# Side-chain substitutions in a minibinder against ThiS

Target, the bacterial sulfur carrier protein ThiS: MNIILNGKPRSVEDQQTVEQLVTALELTNQRIAIEVNQELVPRSTFSSTTLSEGDEVEIVGAIGGG

Starting design, an 82-residue minibinder: RITVTLPAKKGRGANVIITLDLGDGLLFVKVRYRGSIARFAFILTPDEVIEYSKNLENPEFAERVVDRIRRQIERLVDELEQ

Predicted starting complex, target first:
Amino acid sequence: MNIILNGKPRSVEDQQTVEQLVTALELTNQRIAIEVNQELVPRSTFSSTTLSEGDEVEIVGAIGGG
Amino acid sequence: RITVTLPAKKGRGANVIITLDLGDGLLFVKVRYRGSIARFAFILTPDEVIEYSKNLENPEFAERVVDRIRRQIERLVDELEQ
Repeated sequence: MNIILNGKPRSVEDQQTVEQLVTALELTNQRIAIEVNQELVPRSTFSSTTLSEGDEVEIVGAIGGG
Repeated sequence: RITVTLPAKKGRGANVIITLDLGDGLLFVKVRYRGSIARFAFILTPDEVIEYSKNLENPEFAERVVDRIRRQIERLVDELEQ
């Protein structure tokens, strides 16, 4: 199935979770924030958030306050 | 969830939506201006997580949060104006 990731189409497996997407992008160890269809997905829910055809996914890097 | 409107130097009506993700220690900022959206995430220290959790219902708290990240917010508004 296809999603829109940061404004670009991307093919993902059916029933793929946000956690699996993050792992595939090699972002597991990064401080990131994710929205799916304009709603923030807390990291604790990555494994229970399943992607659907045409989902708009936005991933942004978090910046440290230093 | 905190929503504020900031005066931009070149325009008005930019909405700043701040979501506090205290479990992840993140301050997620979404700037909506004239139908465009820019996003930013800021890492909170453990002391900030505690402070923010105590002040979730304090209206003055929203102003302090905006002041702390004002330059990043103003940069995003400027990008959306261009």

The site on ThiS combines a hydrophobic patch (A33, L40, V60), an acidic pair (E35, E58), two arginines (R31, R43) and the C-terminal tail from A62 onward. The binder meets it mainly through its third and fourth strands.

All structures and outcomes here are computed, and none rests on a measurement. Each step is compared with the working design, the best variant up to that point.

## 1. F28K

The change is F28K, and the predicted verdict is strongly destabilizing for binding. F28, on strand 3, rests against target A33, E35, L40 and V60, whereas the lysine variant cannot be placed reliably. Losing the ring and bringing a charge into a largely nonpolar patch probably outweighs any attraction to E35.

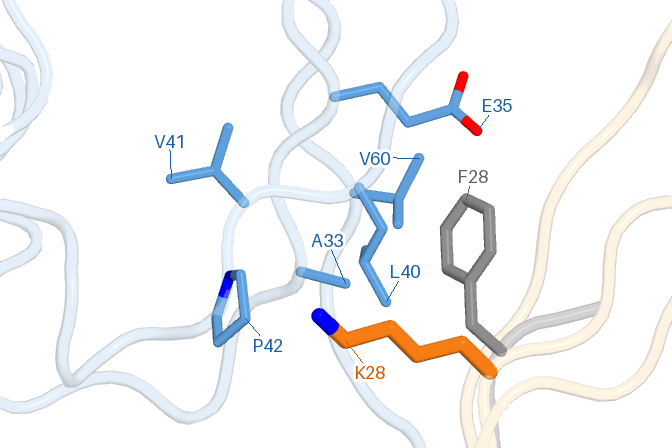
F28K overlaid on the earlier pose, with the old side chain gray, the new one orange and target A33, E35, L40 and V60 blue. Dashes in these pictures mark polar contacts in a single prediction; only those that persist from model to model count as bonds in the text.

## 2. I43F

In silico, I43F should leave affinity about the same. On strand 4, I43 contacts target R31 and A62 through G64. Phenylalanine keeps the backbone hydrogen bond to target I63 and adds one to G65, but stops packing against I63 and G64. Binder L26 gains target L40, and the gains and losses may cancel.

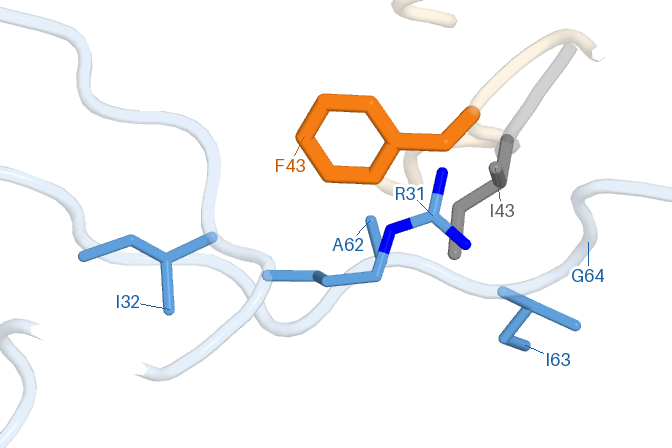
I43F beside target R31, A62, I63 and G64.

## 3. A41F

In this model, A41F appears to leave the binder no better or worse at binding. The ring extends this strand 4 position's reach from target A62 to I32, A33, V60 and G61. However, binder positions 41 and 43 both lose their backbone hydrogen bonds to target I63, suggesting that bulk buys packing at the expense of strand pairing.

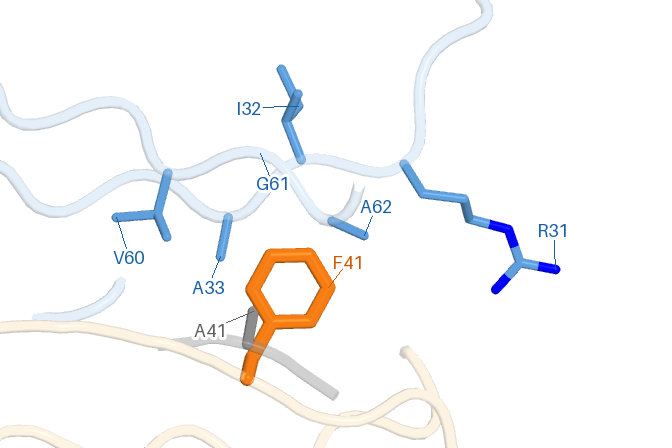
A41F among target I32, A33, V60, G61 and A62.

## 4. D24K+F42K

Carrying D24K+F42K, the binder is predicted to bind far worse than the working design. Loop residue D24 normally hydrogen-bonds to the backbone of target R43, while F42 on strand 4 grazes target I63. No dependable complex emerges with the lysines. Repulsion from R43 or the loss of a hydrophobic strand residue could be responsible.

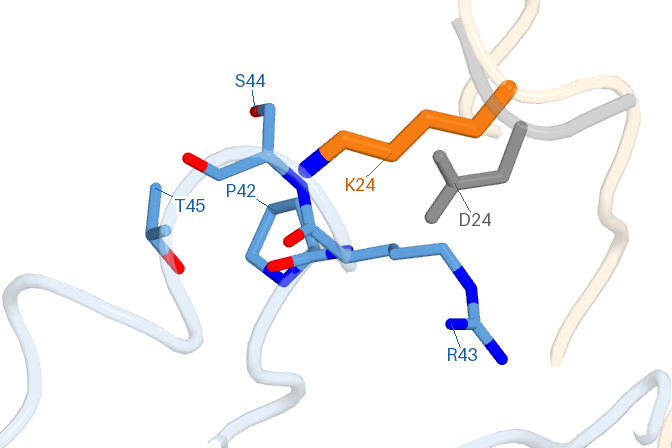
D24K superimposed on the earlier pose, near target P42, R43 and S44.

## 5. I43L

For I43L, the computed verdict is neutral for binding. Leucine preserves the contacts of isoleucine, including the backbone bond to target I63, and also reaches G65. The two similar side chains seem interchangeable against the tail.

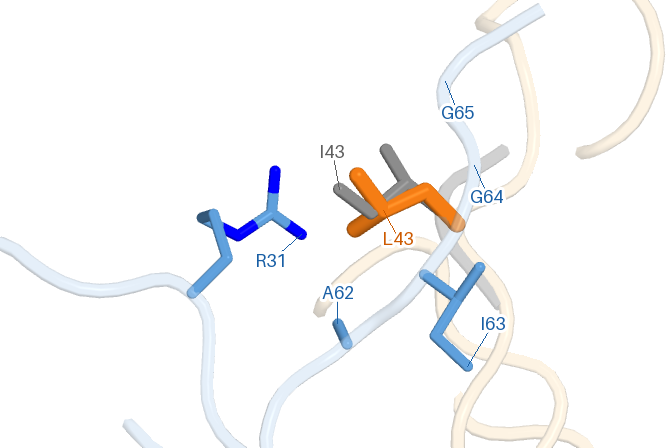
I43L alongside target R31 and A62 through G65.

## 6. D24E+I43A

In silico, D24E+I43A should not appreciably alter affinity. The longer E24 forms a salt bridge with target R43 in place of the hydrogen bond to its backbone, and the binder loop's backbone bonds to target R31. A43 gives up side-chain packing but stays paired with target I63. Either the effects offset each other or neither matters much.

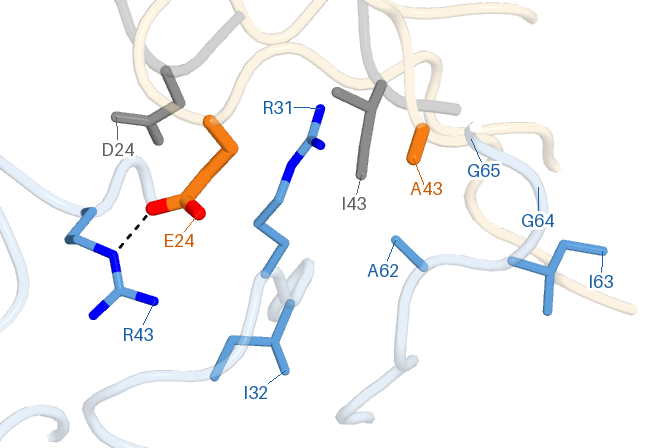
D24E+I43A with target R31, R43, A62 and I63.

## 7. R39Q+A41S

In this model, R39Q+A41S appears to make the binder much worse at binding. R39, on strand 4, forms salt bridges with target E35 and E58, and A41 sits against target A62. The variant has no trustworthy placement. Neutral glutamine cannot replace the charge pairing, a plausible cause, although the polar serine may contribute.

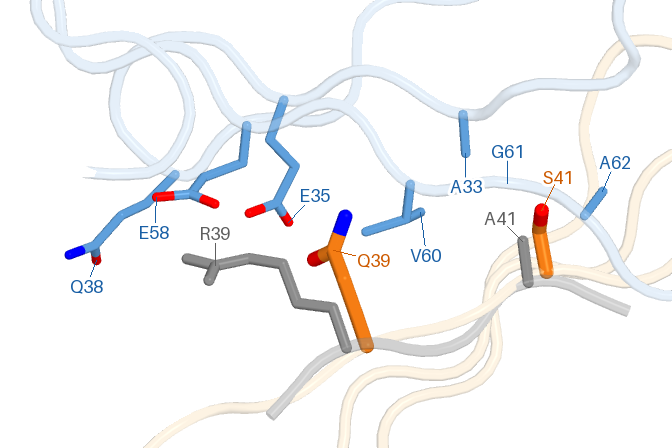
R39Q+A41S mapped onto the earlier pose, near target E35, E58 and A62.

## 8. T19F+F28V

With T19F+F28V, the binder is expected to bind far worse than the working design. T19 on strand 2 and F28 both lean on target L40 beforehand, and the bound arrangement is uncertain afterward. Valine is probably too short to cover the patch, and a ring at position 19 either fails to compensate or adds trouble of its own.

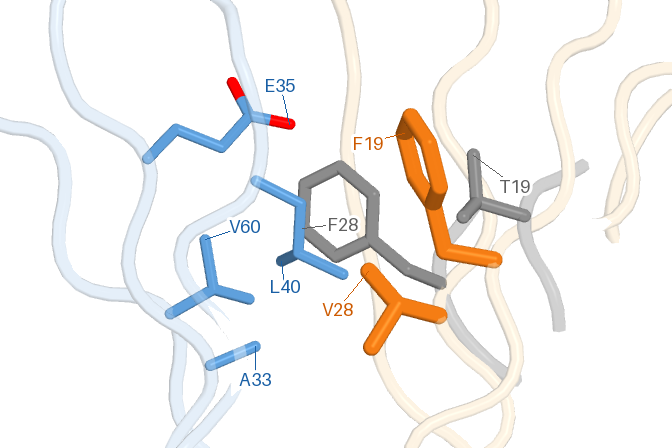
T19F+F28V with target A33, E35, L40 and V60.

## 9. A41L+F42M

The change is A41L+F42M, and the predicted verdict is neutral. L41 gains target I32, A33 and G61, while M42 makes no lasting contact. As in step 3, both backbone bonds to target I63 disappear, again suggesting that a larger residue at 41 merely trades one interaction for another.

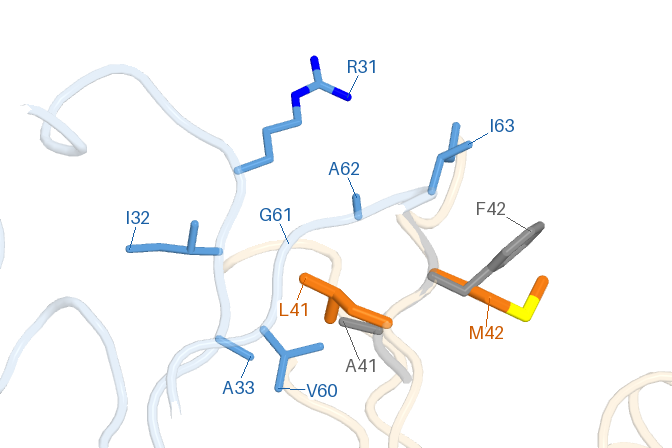
A41L+F42M near target I32, A33, G61, A62 and I63.

## 10. I43N

In silico, I43N should have little effect on affinity. Asparagine hydrogen-bonds to target R31 and keeps the G64 contact and backbone bond to I63, though its other packing goes and binder F28 loses target V60. Every replacement tried at 43 retains that backbone bond, which may explain the position's tolerance.

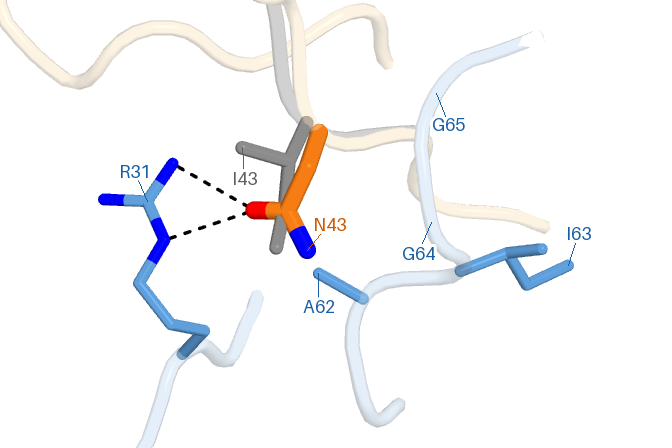
I43N next to target R31, I63 and G64.

## 11. G25D+R39H

In this model, G25D+R39H appears to leave the binder worse at binding. In the loop, D25 turns a marginal contact with target R31 into a salt bridge, and neighboring D24 bonds to target S44. H39 lies against target E58 and V60 but bridges to neither E35 nor E58. That loss, natural for a shorter and mostly uncharged residue, seems to outweigh the gains.

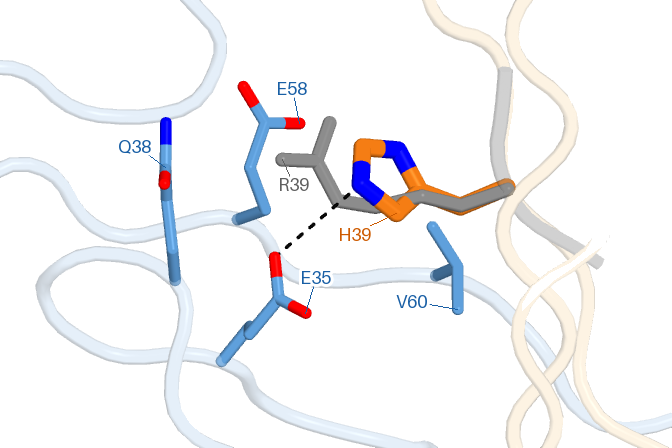
R39H facing target E35, E58 and V60.

## 12. D21P+R39K

Carrying D21P+R39K, the binder is predicted to bind much more weakly than the working design. D21 only skims target L40 and P42, while R39 holds the acidic pair, and the variant finds no convincing fit. Proline may distort strand 2, or lysine may lack arginine's ability to span two carboxylates. This step cannot separate the two.

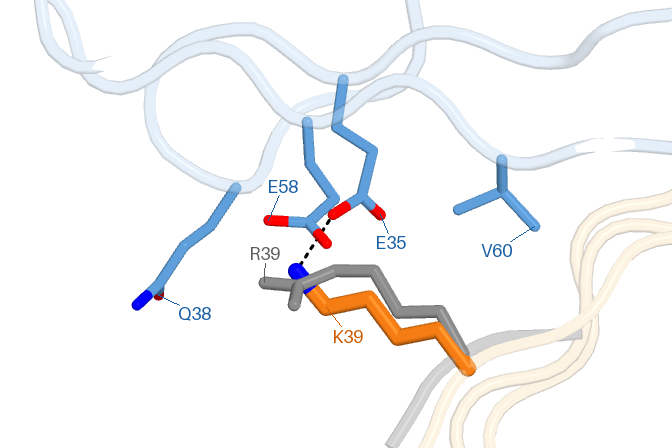
R39K with target E35, Q38, E58 and V60.

## 13. F28T

For F28T, the computed verdict is severely destabilizing for binding. No reliable interface remains to inspect, but a small, polar threonine is unlikely to stretch across target A33, L40 and V60 as the ring does. Since threonine is neutral, the result suggests that losing the ring is costly even without an added charge.

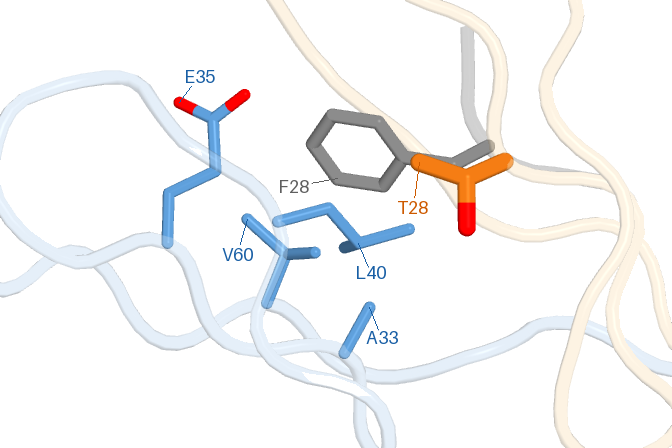
F28T placed on the earlier pose, over target A33, E35, L40 and V60.

## 14. G23V+F42L

In silico, G23V+F42L should raise affinity greatly. G23, at the end of strand 2, has no persistent target contact, whereas valine nestles against target L40 and P42. L42 engages target I63, which F42 only brushes, and binder L26 gains target A62. Added nonpolar contact in both regions is the likely reason, though neither substitution is tested alone. Both enter the working design.

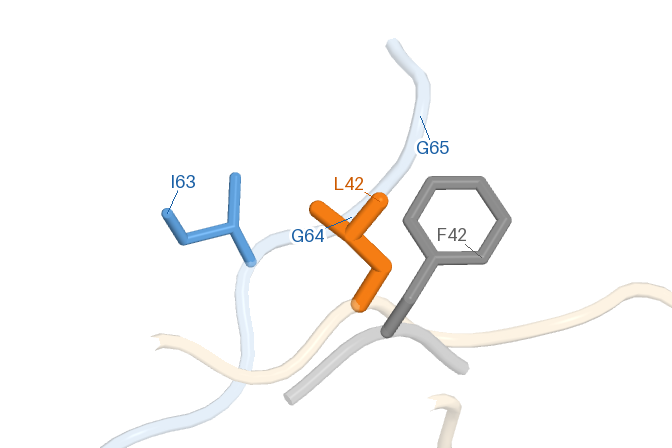
F42L beside target I63, G64 and G65.

## 15. G25Q+L42M

In this model, G25Q+L42M appears to leave binding much as it is. Q25, like glycine, hardly reaches target R31, and M42 maintains the contact with target I63, so methionine seems an adequate hydrophobic stand-in. Binder F28 loses target V60 without evident cost. The pair is not retained.

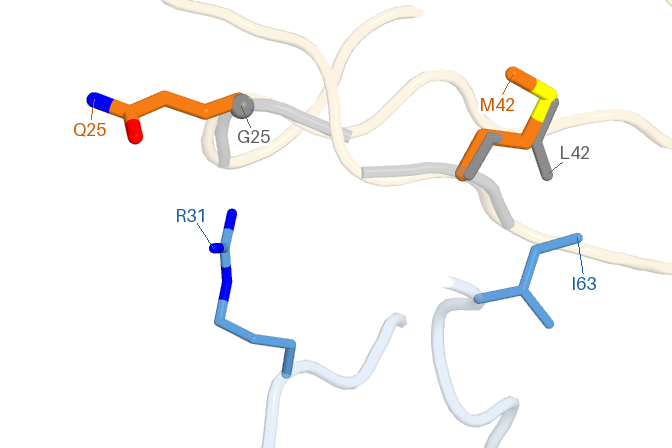
G25Q+L42M with target R31 and I63.

## 16. F28D+R32A

With F28D+R32A, the binder is expected to bind far worse than the working design. R32 on strand 3 has only a glancing contact with target Q38, so suspicion falls on position 28. The variant's placement is unresolved, but aspartate would remove the ring and put negative charge beside target E35.

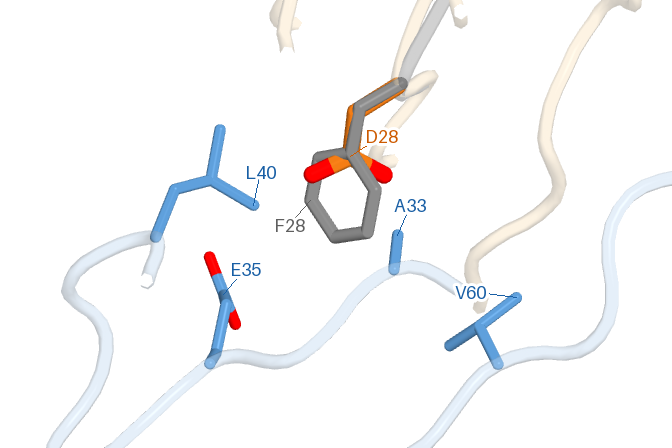
F28D overlaid on the earlier pose, against target A33, E35, L40 and V60.

## 17. F40V

The change is F40V, and the predicted verdict is stabilizing for binding. F40 on strand 4 scarcely meets target V60, while valine settles against target I63. Binder L26 loses target A33, and binder I43 loses target R31. A compact, β-branched residue may suit both the strand and the adjoining target tail. F40V is carried forward.

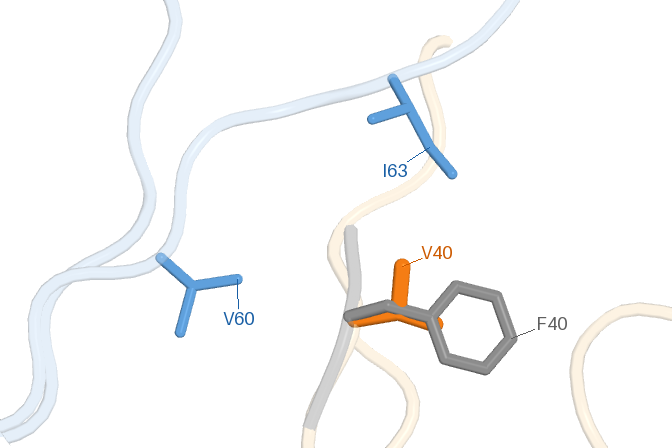
F40V near target V60 and I63.

## 18. L26Y+R39H

In silico, L26Y+R39H should lower affinity. On strand 3, Y26 adds target R31 and I32 to leucine's contact with A62. H39 still touches target E58 and V60 but forfeits both salt bridges. As in step 11, new contacts elsewhere apparently cannot make up for the arginine, although histidine is never tested alone.

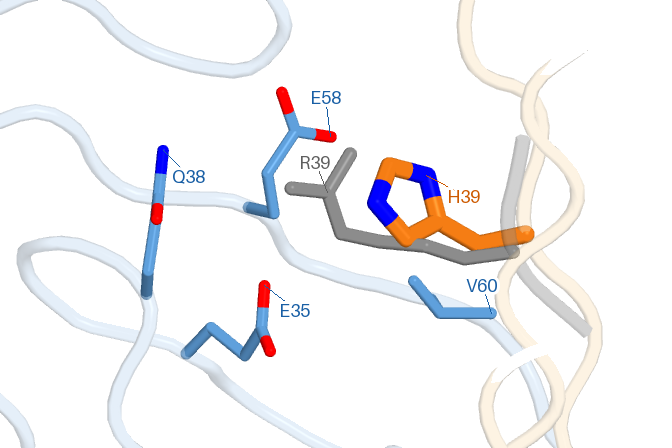
R39H beside target E35, Q38, E58 and V60.

## 19. R1Q+D21A

In this model, R1Q+D21A appears to leave the binder better at binding. Position 1 has no stable target contact with either residue, and A21 touches target L40 less than D21 does in the working design. The contacts do not explain the gain, though removing a charge beside a hydrophobic residue might help. Both substitutions are kept.

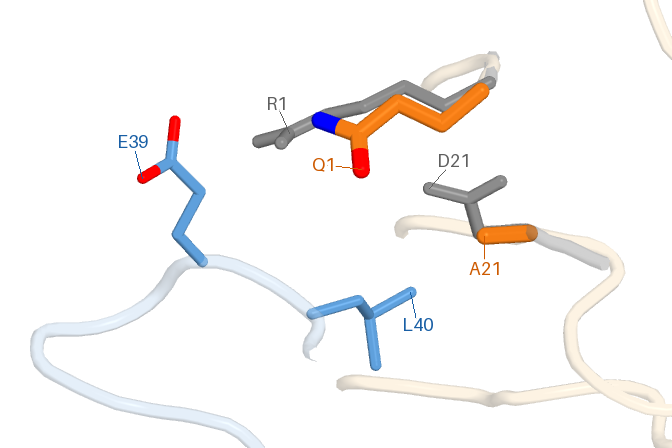
R1Q+D21A with target E39 and L40.

## What ThiS wants from a binder

The best design overall carries R1Q+D21A+G23V+F40V+F42L: QITVTLPAKKGRGANVIITLALVDGLLFVKVRYRGSIARVALILTPDEVIEYSKNLENPEFAERVVDRIRRQIERLVDELEQ

It ranks far above the starting design in predicted binding, and its interface is modelled with confidence.

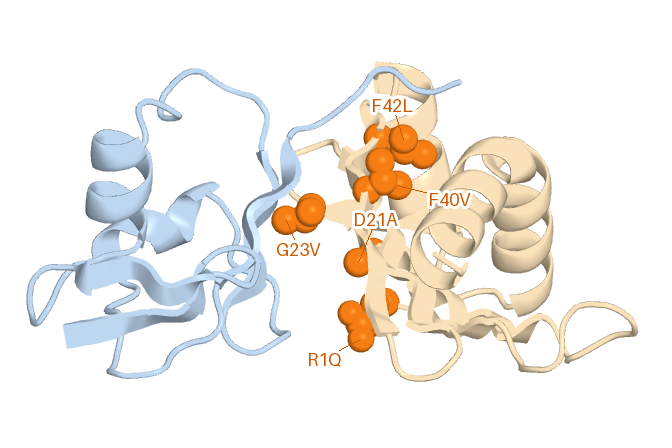
The final complex, with ThiS pale blue, the binder pale orange and side chains that differ from the start as orange spheres.

The predictions favor phenylalanine at binder position 28, over target A33 and L40, and arginine at 39, bridging target E35 and E58. Every variant that replaces either fares worse, although position 39 is only changed alongside another. Binder K30 also pairs with E35, but is never varied.

Around these anchors, they favor modest aliphatic side chains: valine at 23 against target L40 and P42, and valine at 40 and leucine or methionine at 42 against target I63. Alanine at 41 preserves backbone pairing with the target's tail, and extra bulk there brings no net gain. Position 43 accepts varied side chains, and an acidic residue at 24 appears to suit target R43.

The predictions argue against small or charged residues at 28 and against giving up the salt bridges at 39. Lysines at 24 and 42 and proline at 21 are also suspect, on the evidence of paired substitutions only.